# Mutations in a nanobody designed against a BrnT family toxin

The target was a BrnT family toxin from Pseudomonadota, or possibly one domain of it.

Target sequence: MKITFDPHKNARNRQKQGIDLAEIEAVFYDPYAITIEDLDHDEERFVTIGQDHLGRVVIVAYHYRGNHELRVISARTAQRHERQHDEQEAHHARTR

Starting nanobody (VHH), numbered sequentially along the chain: QVQLQESGGGSVQAGGSLKLSCAASGRTSSINNMGWFRQAPGQDREFVATINKGGNTNYADSVKGRFTISRDNAKNTGYLQMNSLKPEDTAVYYCAALARDYDSDPGVSLYWGQGTQVTVSS

Here is the predicted structure of the unmutated complex.
Amino acid sequence: MKITFDPHKNARNRQKQGIDLAEIEAVFYDPYAITIEDLDHDEERFVTIGQDHLGRVVIVAYHYRGNHELRVISARTAQRHERQHDEQEAHHARTR
Amino acid sequence: QVQLQESGGGSVQAGGSLKLSCAASGRTSSINNMGWFRQAPGQDREFVATINKGGNTNYADSVKGRFTISRDNAKNTGYLQMNSLKPEDTAVYYCAALARDYDSDPGVSLYWGQGTQVTVSS
Repeated sequence: MKITFDPHKNARNRQKQGIDLAEIEAVFYDPYAITIEDLDHDEERFVTIGQDHLGRVVIVAYHYRGNHELRVISARTAQRHERQHDEQEAHHARTR
Repeated sequence: QVQLQESGGGSVQAGGSLKLSCAASGRTSSINNMGWFRQAPGQDREFVATINKGGNTNYADSVKGRFTISRDNAKNTGYLQMNSLKPEDTAVYYCAALARDYDSDPGVSLYWGQGTQVTVSS
């Protein structure tokens, strides 16, 4: 699976969120990641919540382009209410 | 912000039915998608079903034809009708809502319910 993004969107994402879209690939291999299809009538996209390579819980918005390309739109750190209950209260069960 | 409260879980015999409810409160007009996930002991949380504001649905293969997701936008409540239940459906079922959040980028925010237990006996 190839991960791509718009370089101008990445520059904005780095400035606003402190996340480089080139560096969030680990989120898609997190065994505890959760993916929700965004079934908006105007736009079809997916949202995945998972850990990045730095152990941050991040939210990534993306869509597929064909069978082999995943186009990342933006990413940010998850807010407390967006995390699973055990991610909110423990010094992360996910750090095992 | 949105709060979600599940109800309707319980124990049933295999072949039985249950209907789960998920009542949303708070900024409910911002809710775009509602969904159900489940987690059995020792397993990862699994997607079950989603429904958007327009009523378009998506289901996991393991539940197609047996489960039906619906929503009542006037009551801000989502439902999961579960028919022909199997022991393999035993899990804690979680409601989720994806809401628009114009102050975020991605411009969405995700909310979880507390979970409701469903137990299916053989």

All structures and outcomes below were computed, and none was tested experimentally.

## 1. Asn56→Lys

With Asn56→Lys in CDR2, the binder was expected to bind about as tightly as the starting design, which remained the incumbent. Asparagine only grazed target Leu39, whereas lysine packed against it. Lysine's long aliphatic stem can rest on a hydrophobic side chain, but this contact brought no evident benefit.

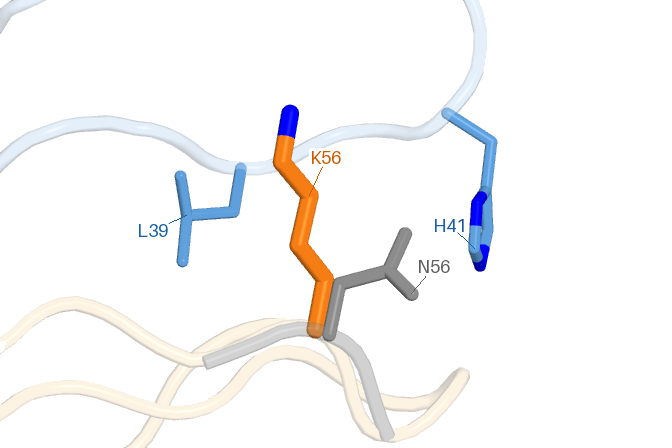
Asn56→Lys beside target Leu39 and His41, with the old side chain gray, the new one orange and target residues blue. Throughout, dashed lines are the polar contacts of just the one model drawn; the description keeps to bonds found in a majority of the models.

## 2. Val108→Leu

Versus the incumbent, Val108→Leu in CDR3 was predicted to bind worse and was dropped. The backbone of Val108 had formed a hydrogen bond with Arg76 on a target strand, while the variant could not be placed reliably. Leucine is longer and lacks valine's strand-favoring β-branch, so it may have disturbed the local fit.

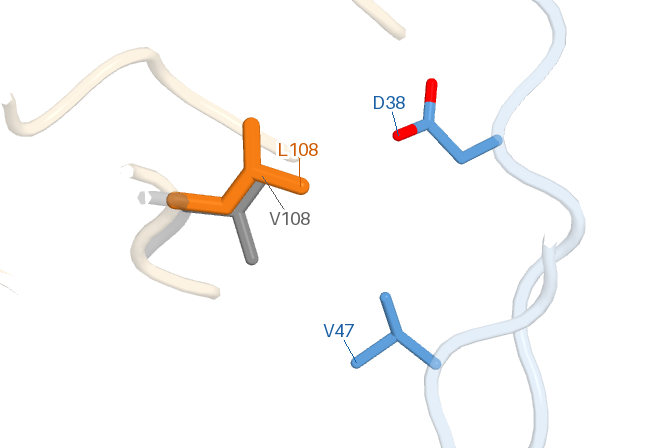
Val108→Leu with target Asp38 and Val47.

## 3. Asn56→Asp

The binder with Asn56→Asp was a comparable predicted hit to the incumbent, and the mutation was not kept. Aspartate, like asparagine, made only glancing contact with target Leu39. Since neither a positive nor a negative charge had mattered, this CDR2 position probably lay at the exposed rim of the interface.

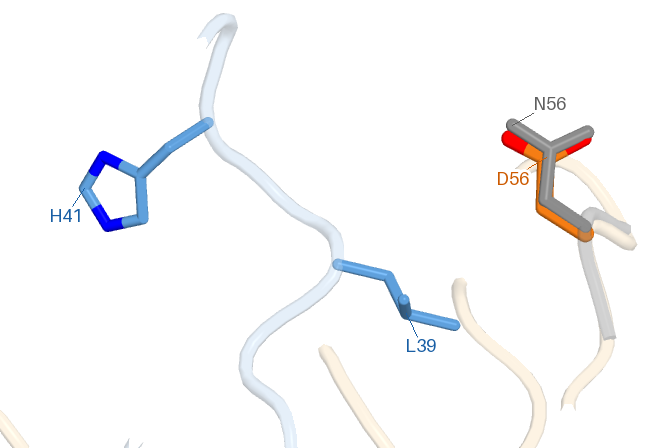
Asn56→Asp with target Leu39 and His41.

## 4. Leu110→Trp

With Leu110→Trp in CDR3, the binder was expected to bind less tightly, so leucine stayed. Leu110 had packed against target Ile36 and Glu82 and hydrogen-bonded to Glu82 through its backbone. No dependable binding pose emerged for the variant. The rigid indole may have been too large for the space between the target's strand and helix.

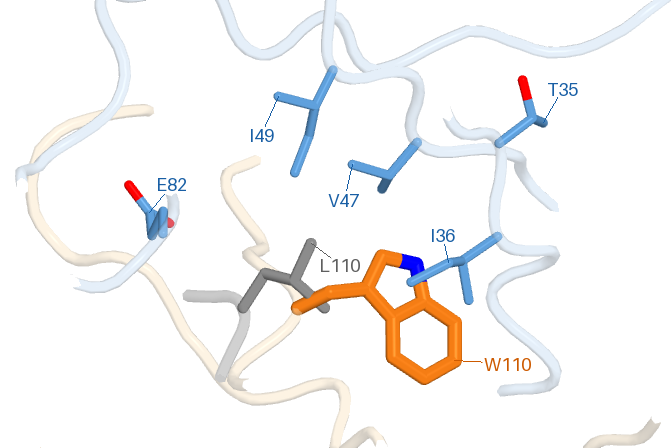
Leu110→Trp, with the variant overlaid on the earlier pose, near target Ile36, Val47, Ile49 and Glu82.

## 5. Leu98→Phe

Versus the incumbent, Leu98→Phe in CDR3 was predicted to bind better, and the variant became the new incumbent. Leucine had lain against target Asp38, a poor partner for a nonpolar side chain. Phenylalanine instead packed on Ile34 and Ile36, and covering this hydrophobic strand surface plausibly accounted for the gain.

Neighboring contacts also rearranged. Binder Asn33 now packed on target Ile36, which binder Phe37 and Leu110 no longer touched. Binder Pro106 added contacts with target Ile59 and Val60, while binder Ser109 lost its hydrogen bond to target His81.

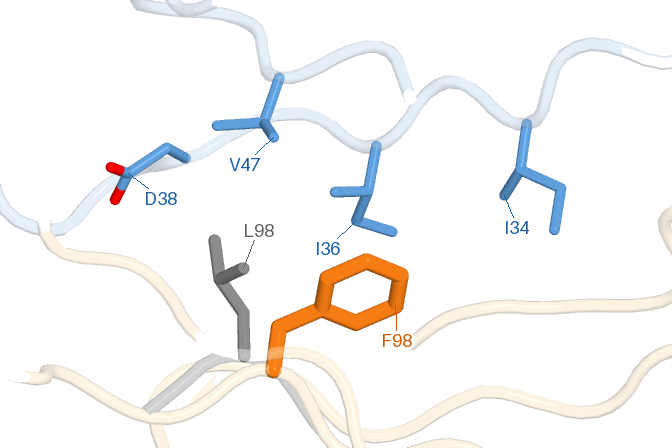
Leu98→Phe with target Ile34, Ile36, Asp38 and Val47.

## 6. Pro106→Trp

The binder with Pro106→Trp in CDR3 was a far weaker predicted hit than the incumbent and was discarded. Proline had nestled against target Ile59, Val60, Ala61, Ser74, Ala75 and Arg76, with a backbone hydrogen bond to Arg76. The variant had no well-defined pose. Tryptophan probably overfilled this site and also removed proline's restraint on the loop.

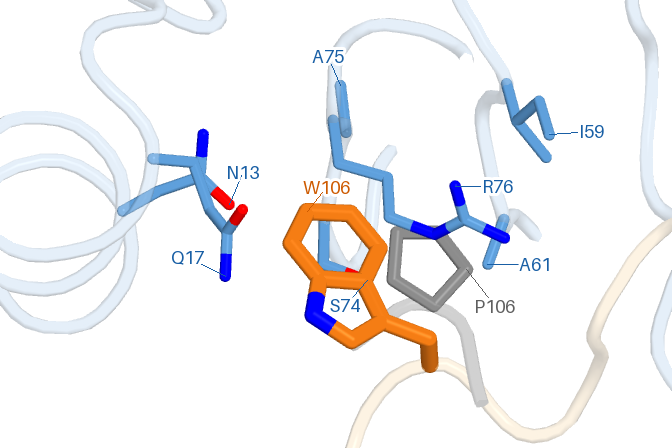
Pro106→Trp with target Ile59, Ala61, Ser74, Ala75 and Arg76.

## 7. Asn58→Phe

With Asn58→Phe in CDR2, the binder was expected to bind about as tightly, and the incumbent stood. Asn58 had hydrogen-bonded to target Glu37 in the starting design but had no persistent target contact in the incumbent. Phenylalanine found none either, so its added hydrophobic surface apparently went unused.

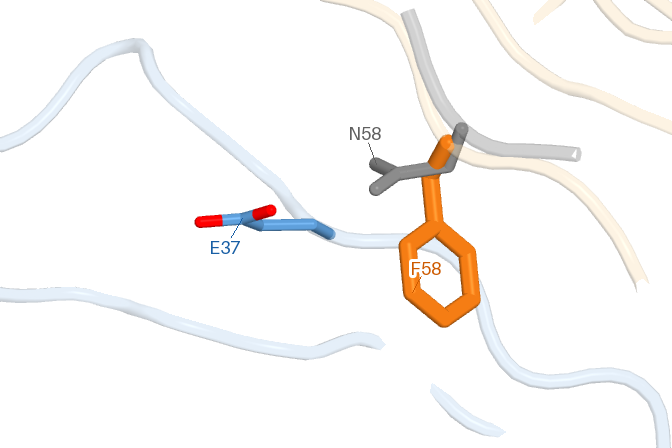
Asn58→Phe with target Glu37.

## 8. Leu110→Phe

Versus the incumbent, Leu110→Phe was predicted to bind worse and was rejected. Leucine in the incumbent packed on target Ile49 and Glu82. Phenylalanine kept these contacts and the backbone hydrogen bond to Glu82, and also reached Ile36 and Ile59, but binder Arg100 lost a salt bridge with target Asp38. As with tryptophan, extra bulk may have strained the fit, even though the ring touched more of the target.

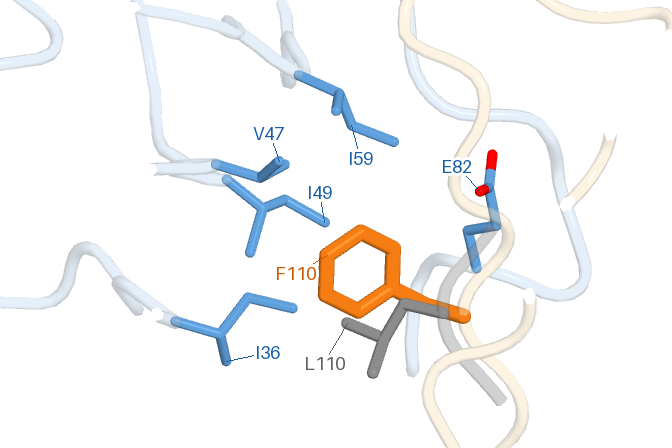
Leu110→Phe with target Ile36, Ile49, Ile59 and Glu82.

## 9. Arg100→Asn

The binder with Arg100→Asn in CDR3 was a comparable predicted hit to the incumbent, which was retained. Arginine had formed salt bridges with target Asp38 and Asp40 and packed on Asp40, whereas asparagine merely brushed Asp40. These ion pairs may have contributed little because water competes effectively for charges on an exposed loop.

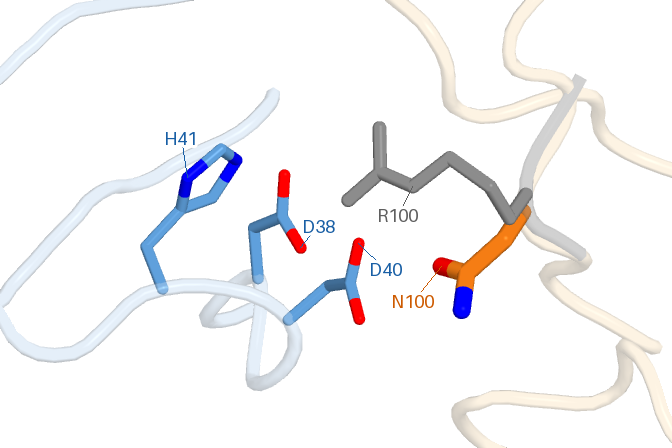
Arg100→Asn with target Asp38, Asp40 and His41.

## 10. Leu110→Asn

With Leu110→Asn, the binder was expected to bind far less tightly, and leucine was again kept. The incumbent packed Leu110 against target Ile49 and Glu82, but the variant's placement was uncertain. Asparagine is close to leucine in size, so its polar amide was the likely problem. Together with the aromatic variants, this suggested a site that required both hydrophobicity and moderate size.

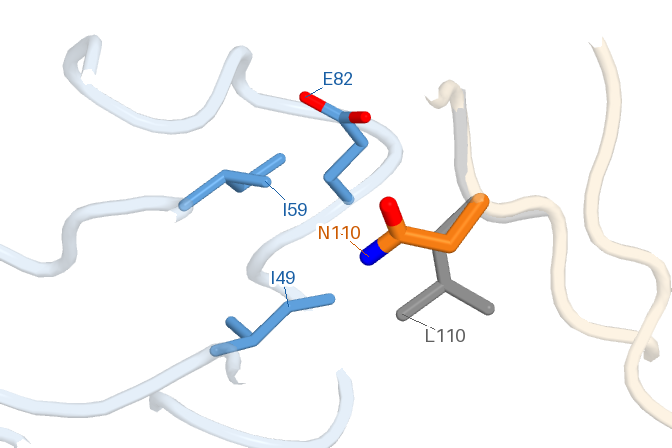
Leu110→Asn, with the variant overlaid on the earlier pose, near target Ile49, Ile59 and Glu82.

## 11. Val108→Pro

Versus the incumbent, Val108→Pro was predicted to bind far worse and was abandoned. Valine had packed on target Val47 and made a backbone hydrogen bond to Arg76, and the variant yielded no trustworthy pose. Proline restricts the backbone and lacks an amide hydrogen. Since leucine had also fared poorly, the position seemed to depend on valine's shape as well as on backbone geometry.

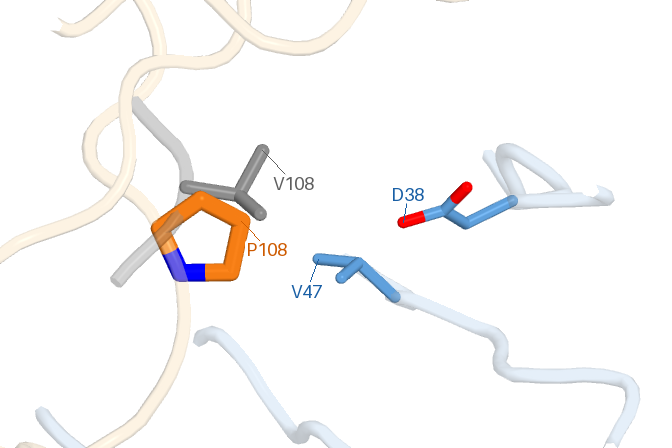
Val108→Pro with target Asp38 and Val47.

## 12. Tyr111→Trp

The binder with Tyr111→Trp in CDR3 was a stronger predicted hit and replaced the incumbent, carrying Phe98 forward. Both aromatic residues packed on His81 in a target helix, so a change of partner did not explain the gain. The broader indole may simply have covered the histidine ring more fully.

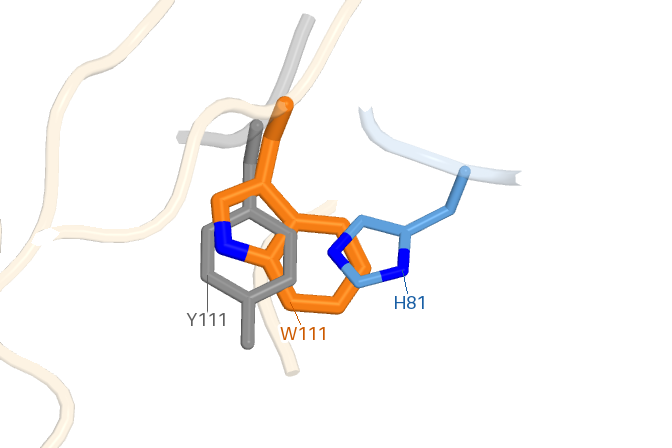
Tyr111→Trp with target His81.

## 13. Ser104→Ala

With Ser104→Ala in CDR3, the binder was expected to bind about as tightly, and serine was retained. Both small residues packed on target Arg76, suggesting that the hydroxyl was dispensable. Binder Asn32 lost a hydrogen bond to target Asp40, and binder Trp112 lost contact with target Gln84, without apparent cost.

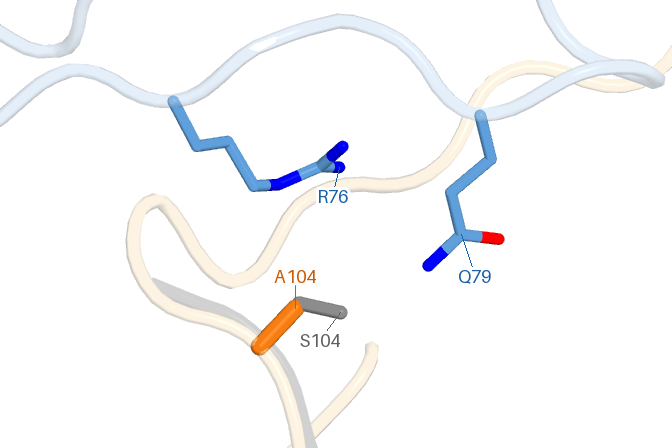
Ser104→Ala with target Arg76 and Gln79.

## 14. Gly54→Leu

Versus the incumbent, Gly54→Leu in CDR2 was predicted to bind better, and it joined Phe98 and Trp111 in the new incumbent. Glycine had made no lasting contact with the target. Leucine packed on target Leu39, and the adjacent binder Lys53 gained a salt bridge with target Asp40. Shielding the hydrophobic loop residue probably helped, and replacing a flexible glycine may also have steadied CDR2.

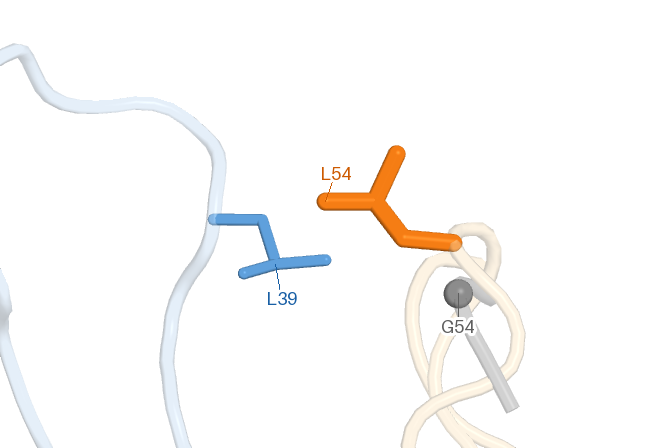
Gly54→Leu with target Leu39.

## 15. Asn32→Ile

The binder with Asn32→Ile in CDR1 was a comparable predicted hit to the incumbent, and the mutation was not adopted. Asparagine had hydrogen-bonded to target Asp40, whereas isoleucine only skimmed Asp38 and Asp40. A nonpolar side chain could not replace that bond, which therefore appeared to contribute little.

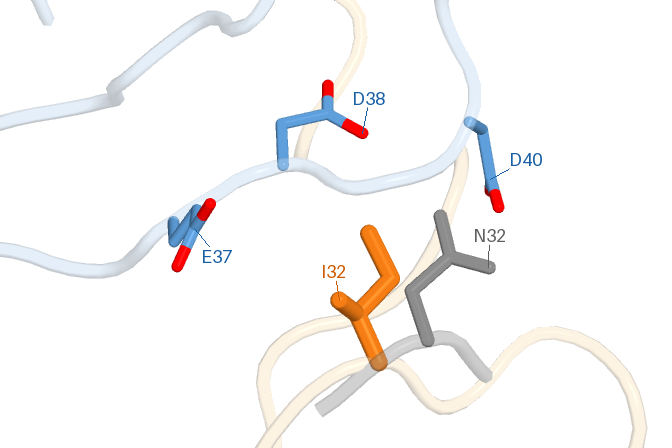
Asn32→Ile with target Glu37, Asp38 and Asp40.

## 16. Asn32→Phe

With Asn32→Phe, the binder was expected to bind about as tightly, leaving the incumbent unchanged. The mutation exchanged the hydrogen bond to target Asp40 for packing on target Ile36. Binder Asn33 lost its own contact with Ile36, and binder Lys53 lost its salt bridge with Asp40. Gains and losses may have balanced, although the isoleucine result also pointed to a tolerant position.

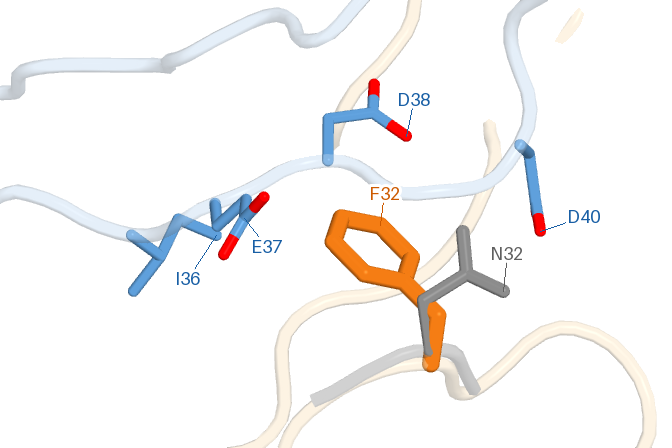
Asn32→Phe with target Ile36, Glu37, Asp38 and Asp40.

## 17. Pro106→Phe

Versus the incumbent, Pro106→Phe was predicted to bind far worse and was set aside. The pose shifted, and phenylalanine kept only Ala61 and Ser74 among proline's target partners, losing the backbone hydrogen bond to Arg76. Binder Phe98 left target Ile34 and gained contact with Val47. Hydrogen bonds from binder Asn32 to target Asp40 and from binder Arg45 to target Gln84 disappeared.

A new salt bridge between binder Asp105 and target Lys16 did not compensate. Both aromatic replacements thus suggested that the site needed proline's compactness, its rigidity or both.

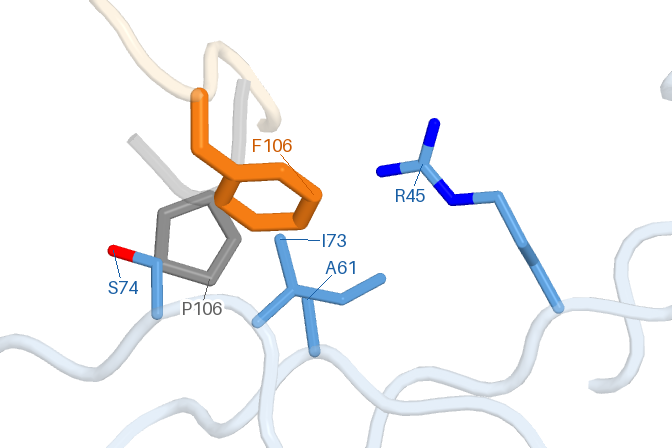
Pro106→Phe, with the previous binder overlaid on the new pose, near target Arg45, Ala61, Ile73 and Ser74.

## 18. Asn52→Gly

The binder with Asn52→Gly in CDR2 was a weaker predicted hit than the incumbent, so asparagine stayed. Asn52 had packed on target Leu39, and glycine offered no stable contact. The salt bridge from binder Lys53 to target Asp40 and the hydrogen bond from binder Arg45 to target Gln84 were also lost. Removing the side chain likely uncovered part of Leu39 and loosened CDR2.

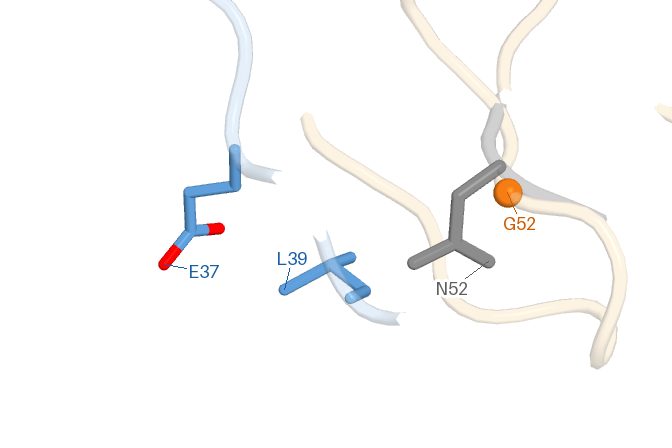
Asn52→Gly with target Glu37 and Leu39.

## 19. Leu54→Phe

With Leu54→Phe, the binder was expected to bind about as tightly, and leucine was kept. Either side chain packed on target Leu39. This CDR2 position appeared to benefit from a hydrophobic partner for Leu39, with no further advantage from an aromatic ring.

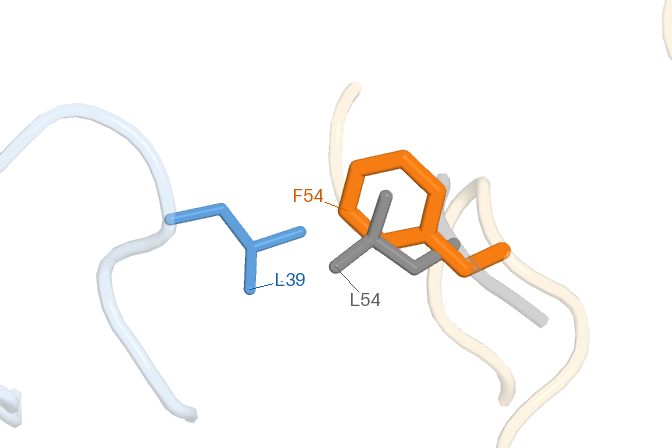
Leu54→Phe with target Leu39.

## Final design and target preferences

The best design overall combined Gly54→Leu, Leu98→Phe and Tyr111→Trp. It was predicted to bind far better than the starting nanobody, although confidence in its modelled interface was only moderate.

Final sequence: QVQLQESGGGSVQAGGSLKLSCAASGRTSSINNMGWFRQAPGQDREFVATINKLGNTNYADSVKGRFTISRDNAKNTGYLQMNSLKPEDTAVYYCAAFARDYDSDPGVSLWWGQGTQVTVSS

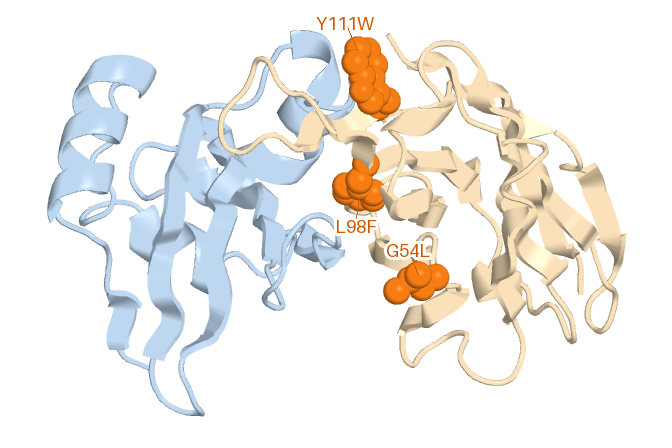
The final complex, with the target pale blue, the binder pale orange and side chains that differ from the start shown as orange spheres.

The predictions favored a closely fitted, largely hydrophobic CDR3 lying against the target's strands. Its sensitive positions called for compact Pro106 against target Ile59 to Ala61 and Ser74 to Arg76, β-branched Val108 against Val47, and medium-sized aliphatic Leu110 against Ile49 and Glu82. These residues also supplied backbone hydrogen bonds to target Arg76 and Glu82. Framework residues Phe37, Arg45 and Trp112 contributed further contacts but were never varied.

Larger side chains were favored around this core: phenylalanine at binder position 98 over target Ile34 and Ile36, tryptophan at 111 against target His81, and leucine or phenylalanine at 54, alongside Asn52, against target Leu39. Binder positions 32, 56, 58, 100 and 104 tolerated the substitutions tried, and individual polar contacts with target Asp38 and Asp40 seemed expendable. The predictions argued against aromatic residues at binder positions 106 and 110, a polar residue at 110, leucine or proline at 108, and glycine at 52 or 54.